# A nanobody on a palmitoyl-protein hydrolase, edit by edit

Let's begin with the surface our binder covers, on a palmitoyl-protein hydrolase from Hymenoptera. A helix presents a tryptophan and neighbouring leucines, while nearby loops offer aromatic rings, charged side chains and exposed backbone.

Here is the target: MSAAIRLSKGTIVSAANKHNATVIFFHGSGDTGENVRQWVDLLNKRELNFPHIKLMYPTAPSQPYTPNGGEISTVWFDRKAININVPEVRESIDSICKLASELIDQEVANGIPYNRIVVGGFSMGGALALHLAYRFKTSLAGCFAMSSFLNKNSLVYEALKNNNSTSAPPLIQFHGLRDELVPPAWGTETYKTLTDLDVKAEFVTLPNAFHELTRTEIQRLKEWILNVLPEKE

And here is the starting nanobody: QVQLQESGGGLVQPGGSLRLSCAASGFISEDDLLYWVRQAPEKGLEWVSTIDGDDGTTYYKDSVKGRFTVSRDNAKNTLYLQMNSLKPEDAAQYYCATGFISGLGPHYRGQGTQVTVSS

Modelled complex:
Amino acid sequence: MSAAIRLSKGTIVSAANKHNATVIFFHGSGDTGENVRQWVDLLNKRELNFPHIKLMYPTAPSQPYTPNGGEISTVWFDRKAININVPEVRESIDSICKLASELIDQEVANGIPYNRIVVGGFSMGGALALHLAYRFKTSLAGCFAMSSFLNKNSLVYEALKNNNSTSAPPLIQFHGLRDELVPPAWGTETYKTLTDLDVKAEFVTLPNAFHELTRTEIQRLKEWILNVLPEKE
Amino acid sequence: QVQLQESGGGLVQPGGSLRLSCAASGFISEDDLLYWVRQAPEKGLEWVSTIDGDDGTTYYKDSVKGRFTVSRDNAKNTLYLQMNSLKPEDAAQYYCATGFISGLGPHYRGQGTQVTVSS
Repeated sequence: MSAAIRLSKGTIVSAANKHNATVIFFHGSGDTGENVRQWVDLLNKRELNFPHIKLMYPTAPSQPYTPNGGEISTVWFDRKAININVPEVRESIDSICKLASELIDQEVANGIPYNRIVVGGFSMGGALALHLAYRFKTSLAGCFAMSSFLNKNSLVYEALKNNNSTSAPPLIQFHGLRDELVPPAWGTETYKTLTDLDVKAEFVTLPNAFHELTRTEIQRLKEWILNVLPEKE
Repeated sequence: QVQLQESGGGLVQPGGSLRLSCAASGFISEDDLLYWVRQAPEKGLEWVSTIDGDDGTTYYKDSVKGRFTVSRDNAKNTLYLQMNSLKPEDAAQYYCATGFISGLGPHYRGQGTQVTVSS
């Protein structure tokens, strides 16, 4: 009976041909894997899929969320506030990172090497992906973060400072310049701090986007994914 | 900044029709997507319809397909929702919206217009 609590794989979009790579897309606060998949597909004007890549859209467990007054919500981790200047809640973040790491490990057990797995997400889902790629699973093929930020003294920065290796996964960040929930300055600070710690990163800004995914972001993400997870024979 | 103002709500009998309008001014979202969402008393916001301002593609919640039609006059920057065969479950405050955030709802919406369906 002591089976570990496990994160569901969520909504899956199968590789159209031979599966030899996996992308895991983590949704924003209060959302679900199926809803974010539908949002991505709307922006892509059709199902986002690839010949060789399985897409996974997990759904976060429901838990109290401090920024909305303790209301139960589908969130990956708790935080004191949506504010770059507050400390991270380590226990909450580490708890979900362990569950998400098990999801990644299942892909590896099924034959997909770590360097053929990309993690990423929107908003807090992108923050989760950054913790995974730079603290827990540092041999992934890459990471993407959309409208996301890390707190000033993030555990991600601590982990990167202590790392002797220079082979951290490559990163692409996206941020709307009209984002009023997660100001673009927070995304910019995250990008600069990560690049100062030798993460190879691209930073794509969207001059007219709010706190949102955009069609331009999805098209650019698709191109970036194919660059880091090329089809192999 | 975007400004959105809905109109055209009212009282209608089941099976009746209403046409909602939304006057938009200022910048819509980066992708020029406009939404109709609704909220019944003590319920959350519910997505109803979307129109893509780029190519005119329309999307509908399953429960309104065939009864509701979304359209847009780009020259007037006005969004419409034609509602036919109205049912009591369609009664709600209707909002036009942009800047939709999955899980959080629209970033911008108007003040809404009330649709009441009673026999």

We number each chain sequentially, without an antibody numbering scheme. The structures and binding effects are all computed, so take them as plausible guesses rather than measurements. Each candidate is made from, and compared with, the best so far, which I call the working design.

## 1. I28L

We start in CDR1, where the binder's Ile28 makes no lasting contact with the target. With I28L, the binder is predicted to rank alongside the working design. Leucine finds no partner either, which probably explains the indifference, and we keep isoleucine.

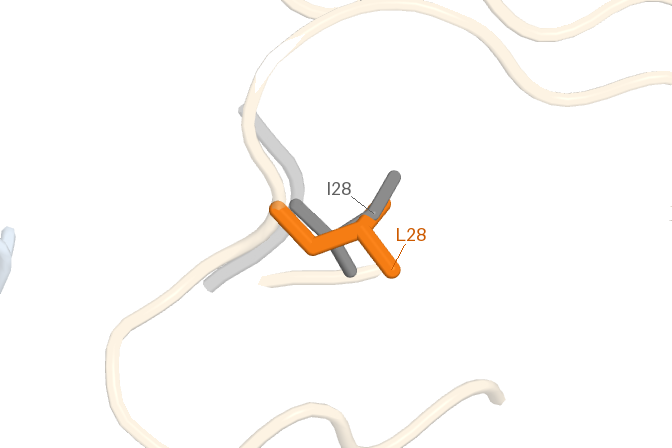
The I28L site, old side chain gray and new one orange, with no target residue (blue in these close-ups) near enough to draw. The close-ups each come from a single predicted structure, whose polar contacts are dashed; the description keeps to bonds found in a majority of the models.

## 2. E30G

The binder's Glu30 rests against target Asn208 and hydrogen-bonds to its backbone. Taken on its own, E30G appears to disfavor binding in the prediction. No reliable pose emerges, so I can only suggest that an anchor has gone. Glu30 stays.

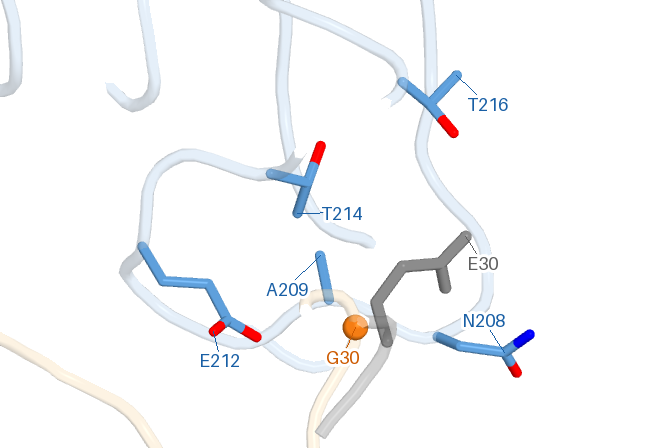
E30G beside target Asn208, Ala209, Glu212 and Thr214.

## 3. G99V

Over in CDR3, Gly99 only grazes target Glu212. As for G99V, this candidate is predicted to bind more tightly. Valine lies against target Phe210 and Glu212, presumably filling space that glycine leaves empty. We carry it forward.

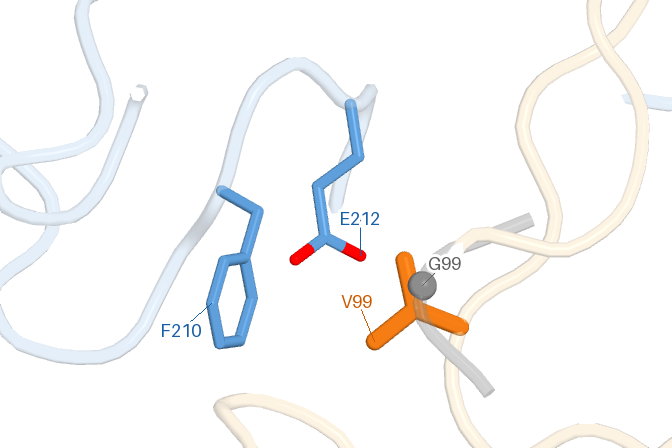
G99V with target Phe210 and Glu212.

## 4. E30L and V99H

The binder's Glu30 now touches target Leu206, Asn208, Ala209 and Thr214, still bonding to the Asn208 backbone, while Val99 meets target Phe210 and Glu212. Were the binder to take on E30L and V99H, we would expect a loss of binding.

His99 keeps valine's partners and adds a hydrogen bond to Glu212. But Leu30 disengages, and the binder's neighbouring Asp31 lets go of target Thr214 and Arg215. That loosening of CDR1 is a plausible cause, though we cannot separate the edits. Neither is kept.

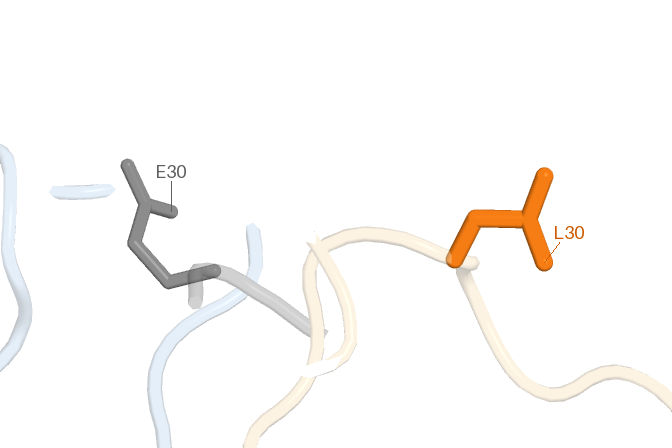
E30L, with the old binder laid onto the new pose and no target residue close enough to draw.

## 5. I28V and F100G

In the working design, the backbone of Ile28 hydrogen-bonds to target Arg178, and the binder's Phe100 brushes target Trp39. With I28V and F100G, the binder is predicted to rank above the working design.

Val28 has no stable contact, and Gly100 still only brushes Trp39. The gains lie elsewhere: binder Tyr35 meets and hydrogen-bonds to that tryptophan, and the backbone of binder Leu45 bonds to target Asn35. Meanwhile, the salt bridges to target Lys45 disappear, as does Val99's contact with target Phe210. Perhaps shedding a bulky ring lets the binder settle differently, but the credit belongs to the pair. Both go forward.

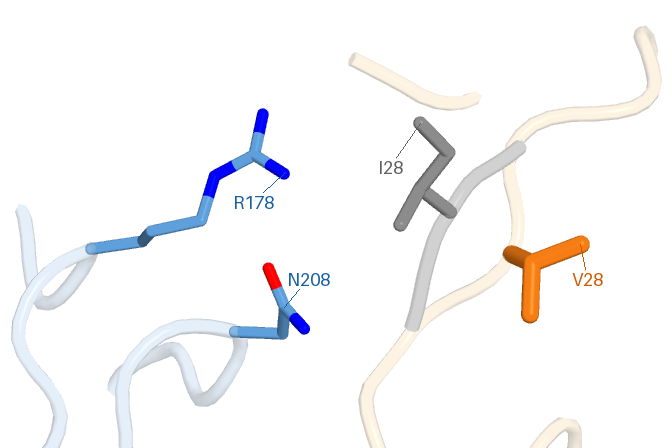
I28V near target Arg178 and Asn208.

## 6. F27D and S102Y

The binder's Phe27 leans on target Phe210. Its Ser102 nestles among target Asp31, Trp39 and Phe122, hydrogen-bonding to that aspartate and to the backbone of target Gly28. Taken together, F27D and S102Y are predicted to disfavor binding.

Asp27 trades the aromatic contact for a salt bridge to target Arg178. Tyr102 lies along the target's helix and bonds to the Asn35 backbone, giving up serine's hydrogen bonds. The ring may be too large for serine's niche, although either edit could be responsible. We keep neither.

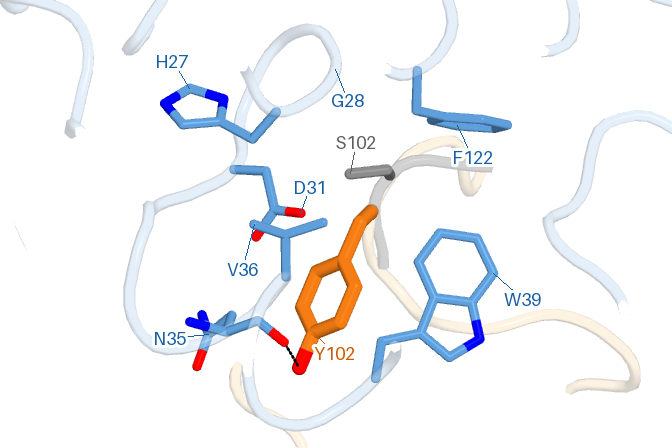
S102Y among target Gly28, Asp31, Asn35, Val36, Trp39 and Phe122.

## 7. T98K

The binder's Thr98 just reaches target Glu212. As for T98K, the modelled binder holds the target more loosely. Lysine does form a salt bridge with Glu212, but binder Glu30 loses its bond to target Asn208, and binder Tyr59 its bond to target Arg215. The new charge pair seems to come at the expense of existing contacts, and threonine stays.

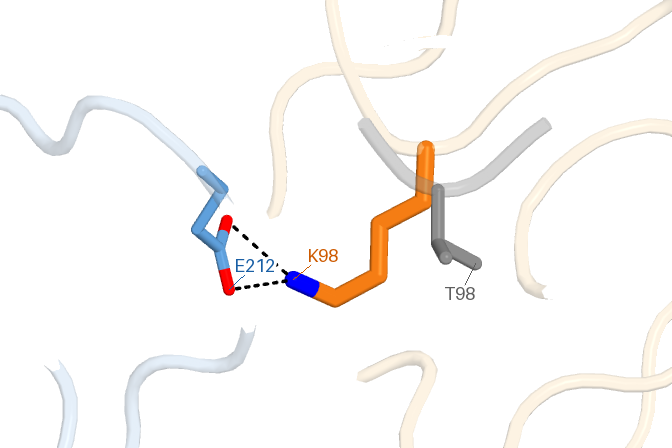
T98K beside target Glu212.

## 8. E30G

We return to E30G in the current working design, where Glu30 bonds to the backbone of target Asn208 and also touches Ala209 and Thr214. Were the binder to take on this edit, the predicted result would be weaker binding. Gly30 manages a backbone hydrogen bond to target Glu212, which apparently cannot replace glutamate's reach along that loop. We retain Glu30.

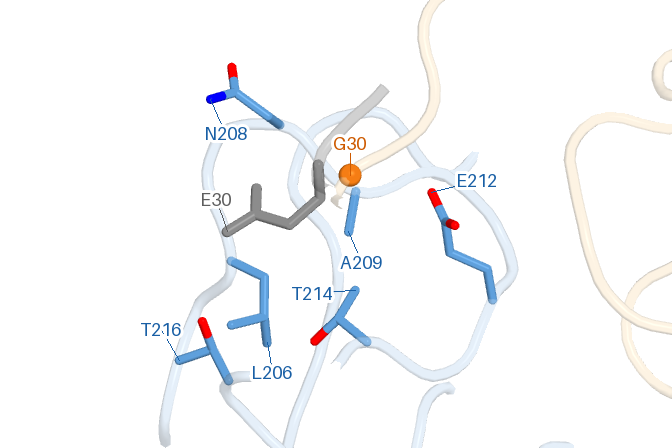
E30G with target Leu206, Asn208, Ala209, Glu212 and Thr214.

## 9. S102V

The binder's Ser102 bonds to the target's Gly28 backbone and engages target Asp31 through both side chain and backbone. With S102V, the binder is expected to rank below the working design. Valine merely rests against that aspartate, with the hydrogen bonds gone, and binder Tyr35 loses target Trp39. A branched, nonpolar group probably suits this snug polar site poorly, so serine remains.

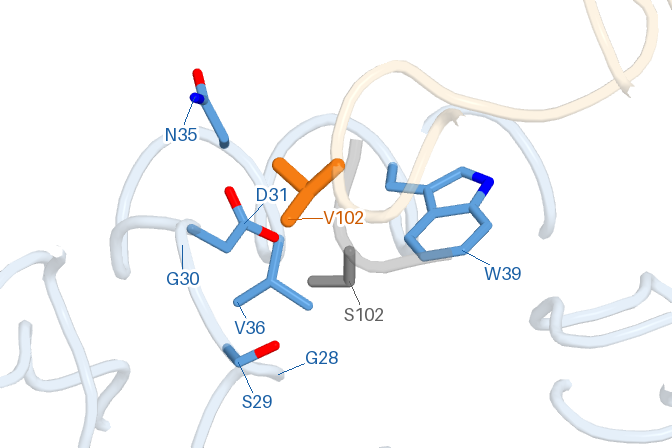
S102V among target Gly28, Asp31, Asn35 and Trp39.

## 10. I101P and G103W

Now consider that serine's neighbours. Ile101 contacts target Asp31 and Asn35, while Gly103 skims target Trp39, Phe122 and His211. Taken together, I101P and G103W appear to disfavor binding in the model.

Pro101 shifts to Trp39 and Trp103 meets His211, but binder Ser102 loses its bond to target Gly28 and its backbone bond to target Asp31. Either proline's rigidity or tryptophan's bulk could be displacing the loop. Both are set aside.

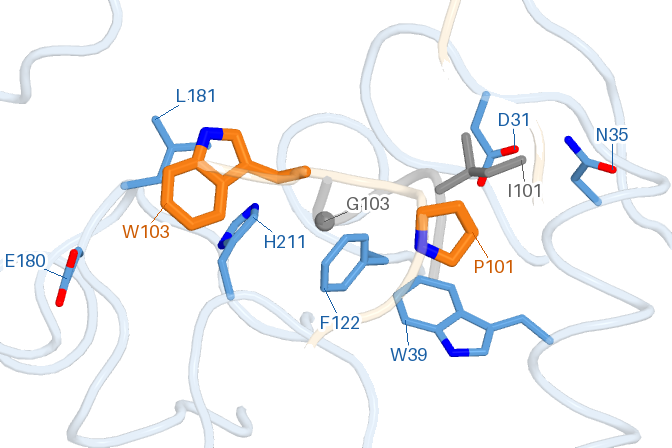
I101P and G103W with target Asp31, Asn35, Trp39, Phe122 and His211.

## 11. Y35D and G103Q

The binder's Tyr35 lies against target Trp39 and hydrogen-bonds to it, and its Gly103 sits lightly by the target's aromatic residues. For Y35D with G103Q, the prediction is far looser binding.

Asp35 holds nothing steadily, and Gln103 scarcely reaches target Ser29. Binder Glu30 and Tyr59 also lose hydrogen bonds. Removing the tryptophan's aromatic partner while crowding CDR3 may unsettle the whole interface, though we cannot apportion the damage. The working design stands.

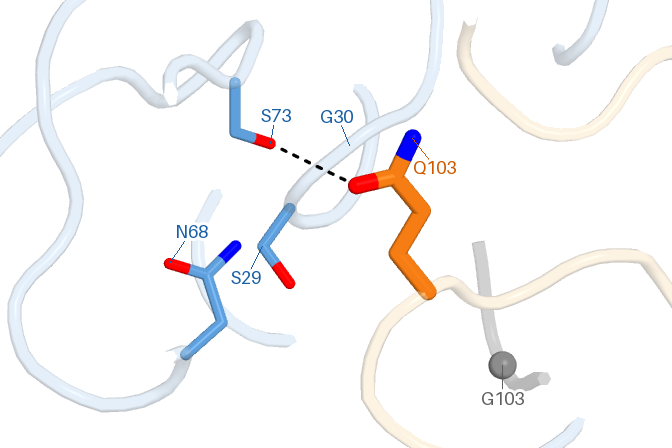
G103Q, with the old binder laid onto the new pose, near target Ser29, Gly30, Asn68 and Ser73.

## 12. V99T and G103V

Here the binder's Val99 touches target Glu212, and Gly103 has only its glancing aromatic contacts. Were the binder to take on V99T and G103V, we would expect binding to weaken.

Thr99 keeps the Glu212 contact, and Val103 presses against target Phe122 and His211. Yet binder Ser102 loses the same bonds as in candidate 10. This suggests that a side chain at 103 disturbs the serine, although no candidate changes Gly103 alone. We take neither edit.

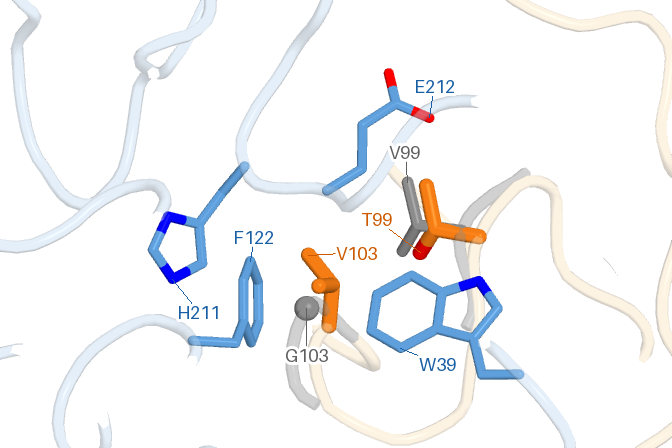
V99T and G103V with target Trp39, Phe122, His211 and Glu212.

## 13. Y59W

In CDR2, Tyr59 sits on target Leu42 and hydrogen-bonds to target Arg215. With Y59W, the binder is predicted to rank below the working design. Tryptophan keeps the leucine contact but loses the arginine bond, probably for want of tyrosine's hydroxyl. More distant contacts slip too, including binder Phe27 on target Phe210. Tyrosine stays.

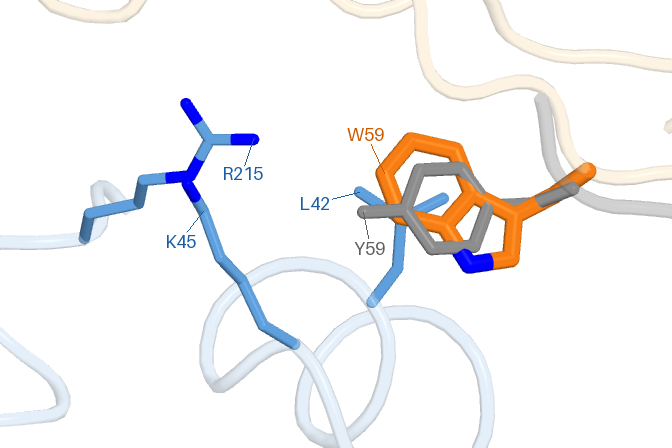
Y59W beside target Leu42, Lys45 and Arg215.

## 14. Y108A

At the end of CDR3, Tyr108 rests against target Phe210. Taken on its own, Y108A is predicted to favor binding.

Alanine itself makes no persistent contact, so nothing at this position explains the gain. Elsewhere, binder Ser29 bonds to target Glu212, binder Ser102 closes in on target Gly28, and binder Pro106 reaches target Ile82. Removing the ring may give the loops room to seat better. Y108A joins the working design.

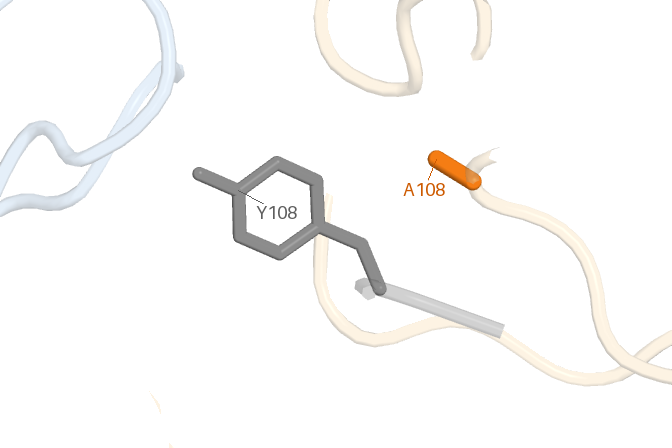
Y108A, with the old binder laid onto the new pose and no target residue near enough to show.

## 15. S102Y

Now we see S102Y without a companion edit. Ser102 fits among target Gly28, Asp31, Trp39 and Phe122, hydrogen-bonding to the glycine and the aspartate. This candidate is modelled as binding far more loosely.

Tyrosine preserves most of those contacts, though its backbone no longer bonds to the aspartate. Farther away, binder Phe27 leaves target Phe210, and binder Ser29 and Tyr35 lose hydrogen bonds. Accommodating the ring probably shifts the rest of the binder, and we decline the edit.

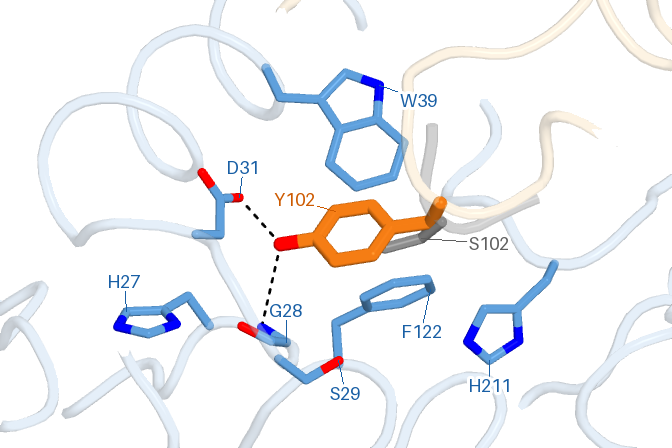
S102Y, with the old binder laid onto the new pose, among target Gly28, Asp31, Trp39 and Phe122.

## 16. S102N

S102N puts an amide where the binder's serine bonds to target Gly28 and Asp31. Were the binder to take it on, the computed result would be a large loss of binding.

Asn102 still bonds to the aspartate and touches target Trp39 and Phe122, but it loses Gly28 and its own backbone bond to the aspartate. Binder Phe27, Ser29 and Tyr35 again lose contacts, while salt bridges to target Lys45 return. Polarity alone seems insufficient without serine's small size, so Ser102 stays.

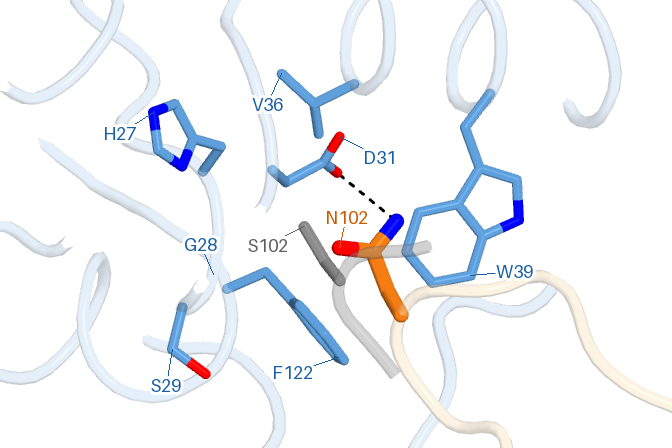
S102N among target Gly28, Asp31, Trp39 and Phe122.

## What this target wants

The best design in the series carries I28V, G99V, F100G and Y108A. It is predicted to bind far better than the start, and its interface is modelled with confidence.

Here is its sequence: QVQLQESGGGLVQPGGSLRLSCAASGFVSEDDLLYWVRQAPEKGLEWVSTIDGDDGTTYYKDSVKGRFTVSRDNAKNTLYLQMNSLKPEDAAQYYCATVGISGLGPHARGQGTQVTVSS

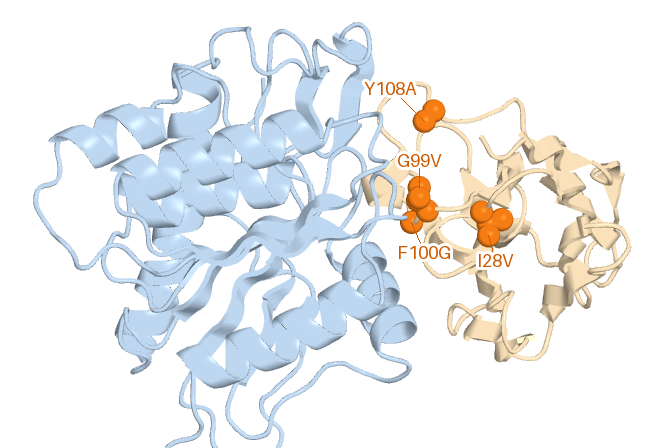
The whole final complex, target pale blue and binder pale orange, with side chains that differ from the start as orange spheres.

The predictions favor a compact CDR3 built around Ser102, whose small hydroxyl side chain fits beside target Gly28 and Asp31. They favor valine over glycine at binder position 99, and alanine over tyrosine at 108. Val28, Gly100, Ile101 and Gly103 belong to the preferred binder too, though their support comes only from paired edits.

Around that loop, the modelled interface relies on binder Glu30, a long polar side chain reaching the target's backbone at Asn208 and Ala209, and on binder Tyr59, offering a ring to target Leu42 and a hydroxyl to Arg215. The binder's Phe27 and Tyr35 supply aromatic partners for target Phe210 and Trp39, although neither is tested alone.

The predictions argue against anything larger than serine at 102, and more tentatively against bulk at 103. They also warn against chasing salt bridges, since candidates gain them with target Lys45, Arg178 or Glu212 and still rank lower. What they favor is a close fit that keeps the hydrogen bonds of the binder's Glu30, Tyr35, Tyr59 and Ser102 in place together.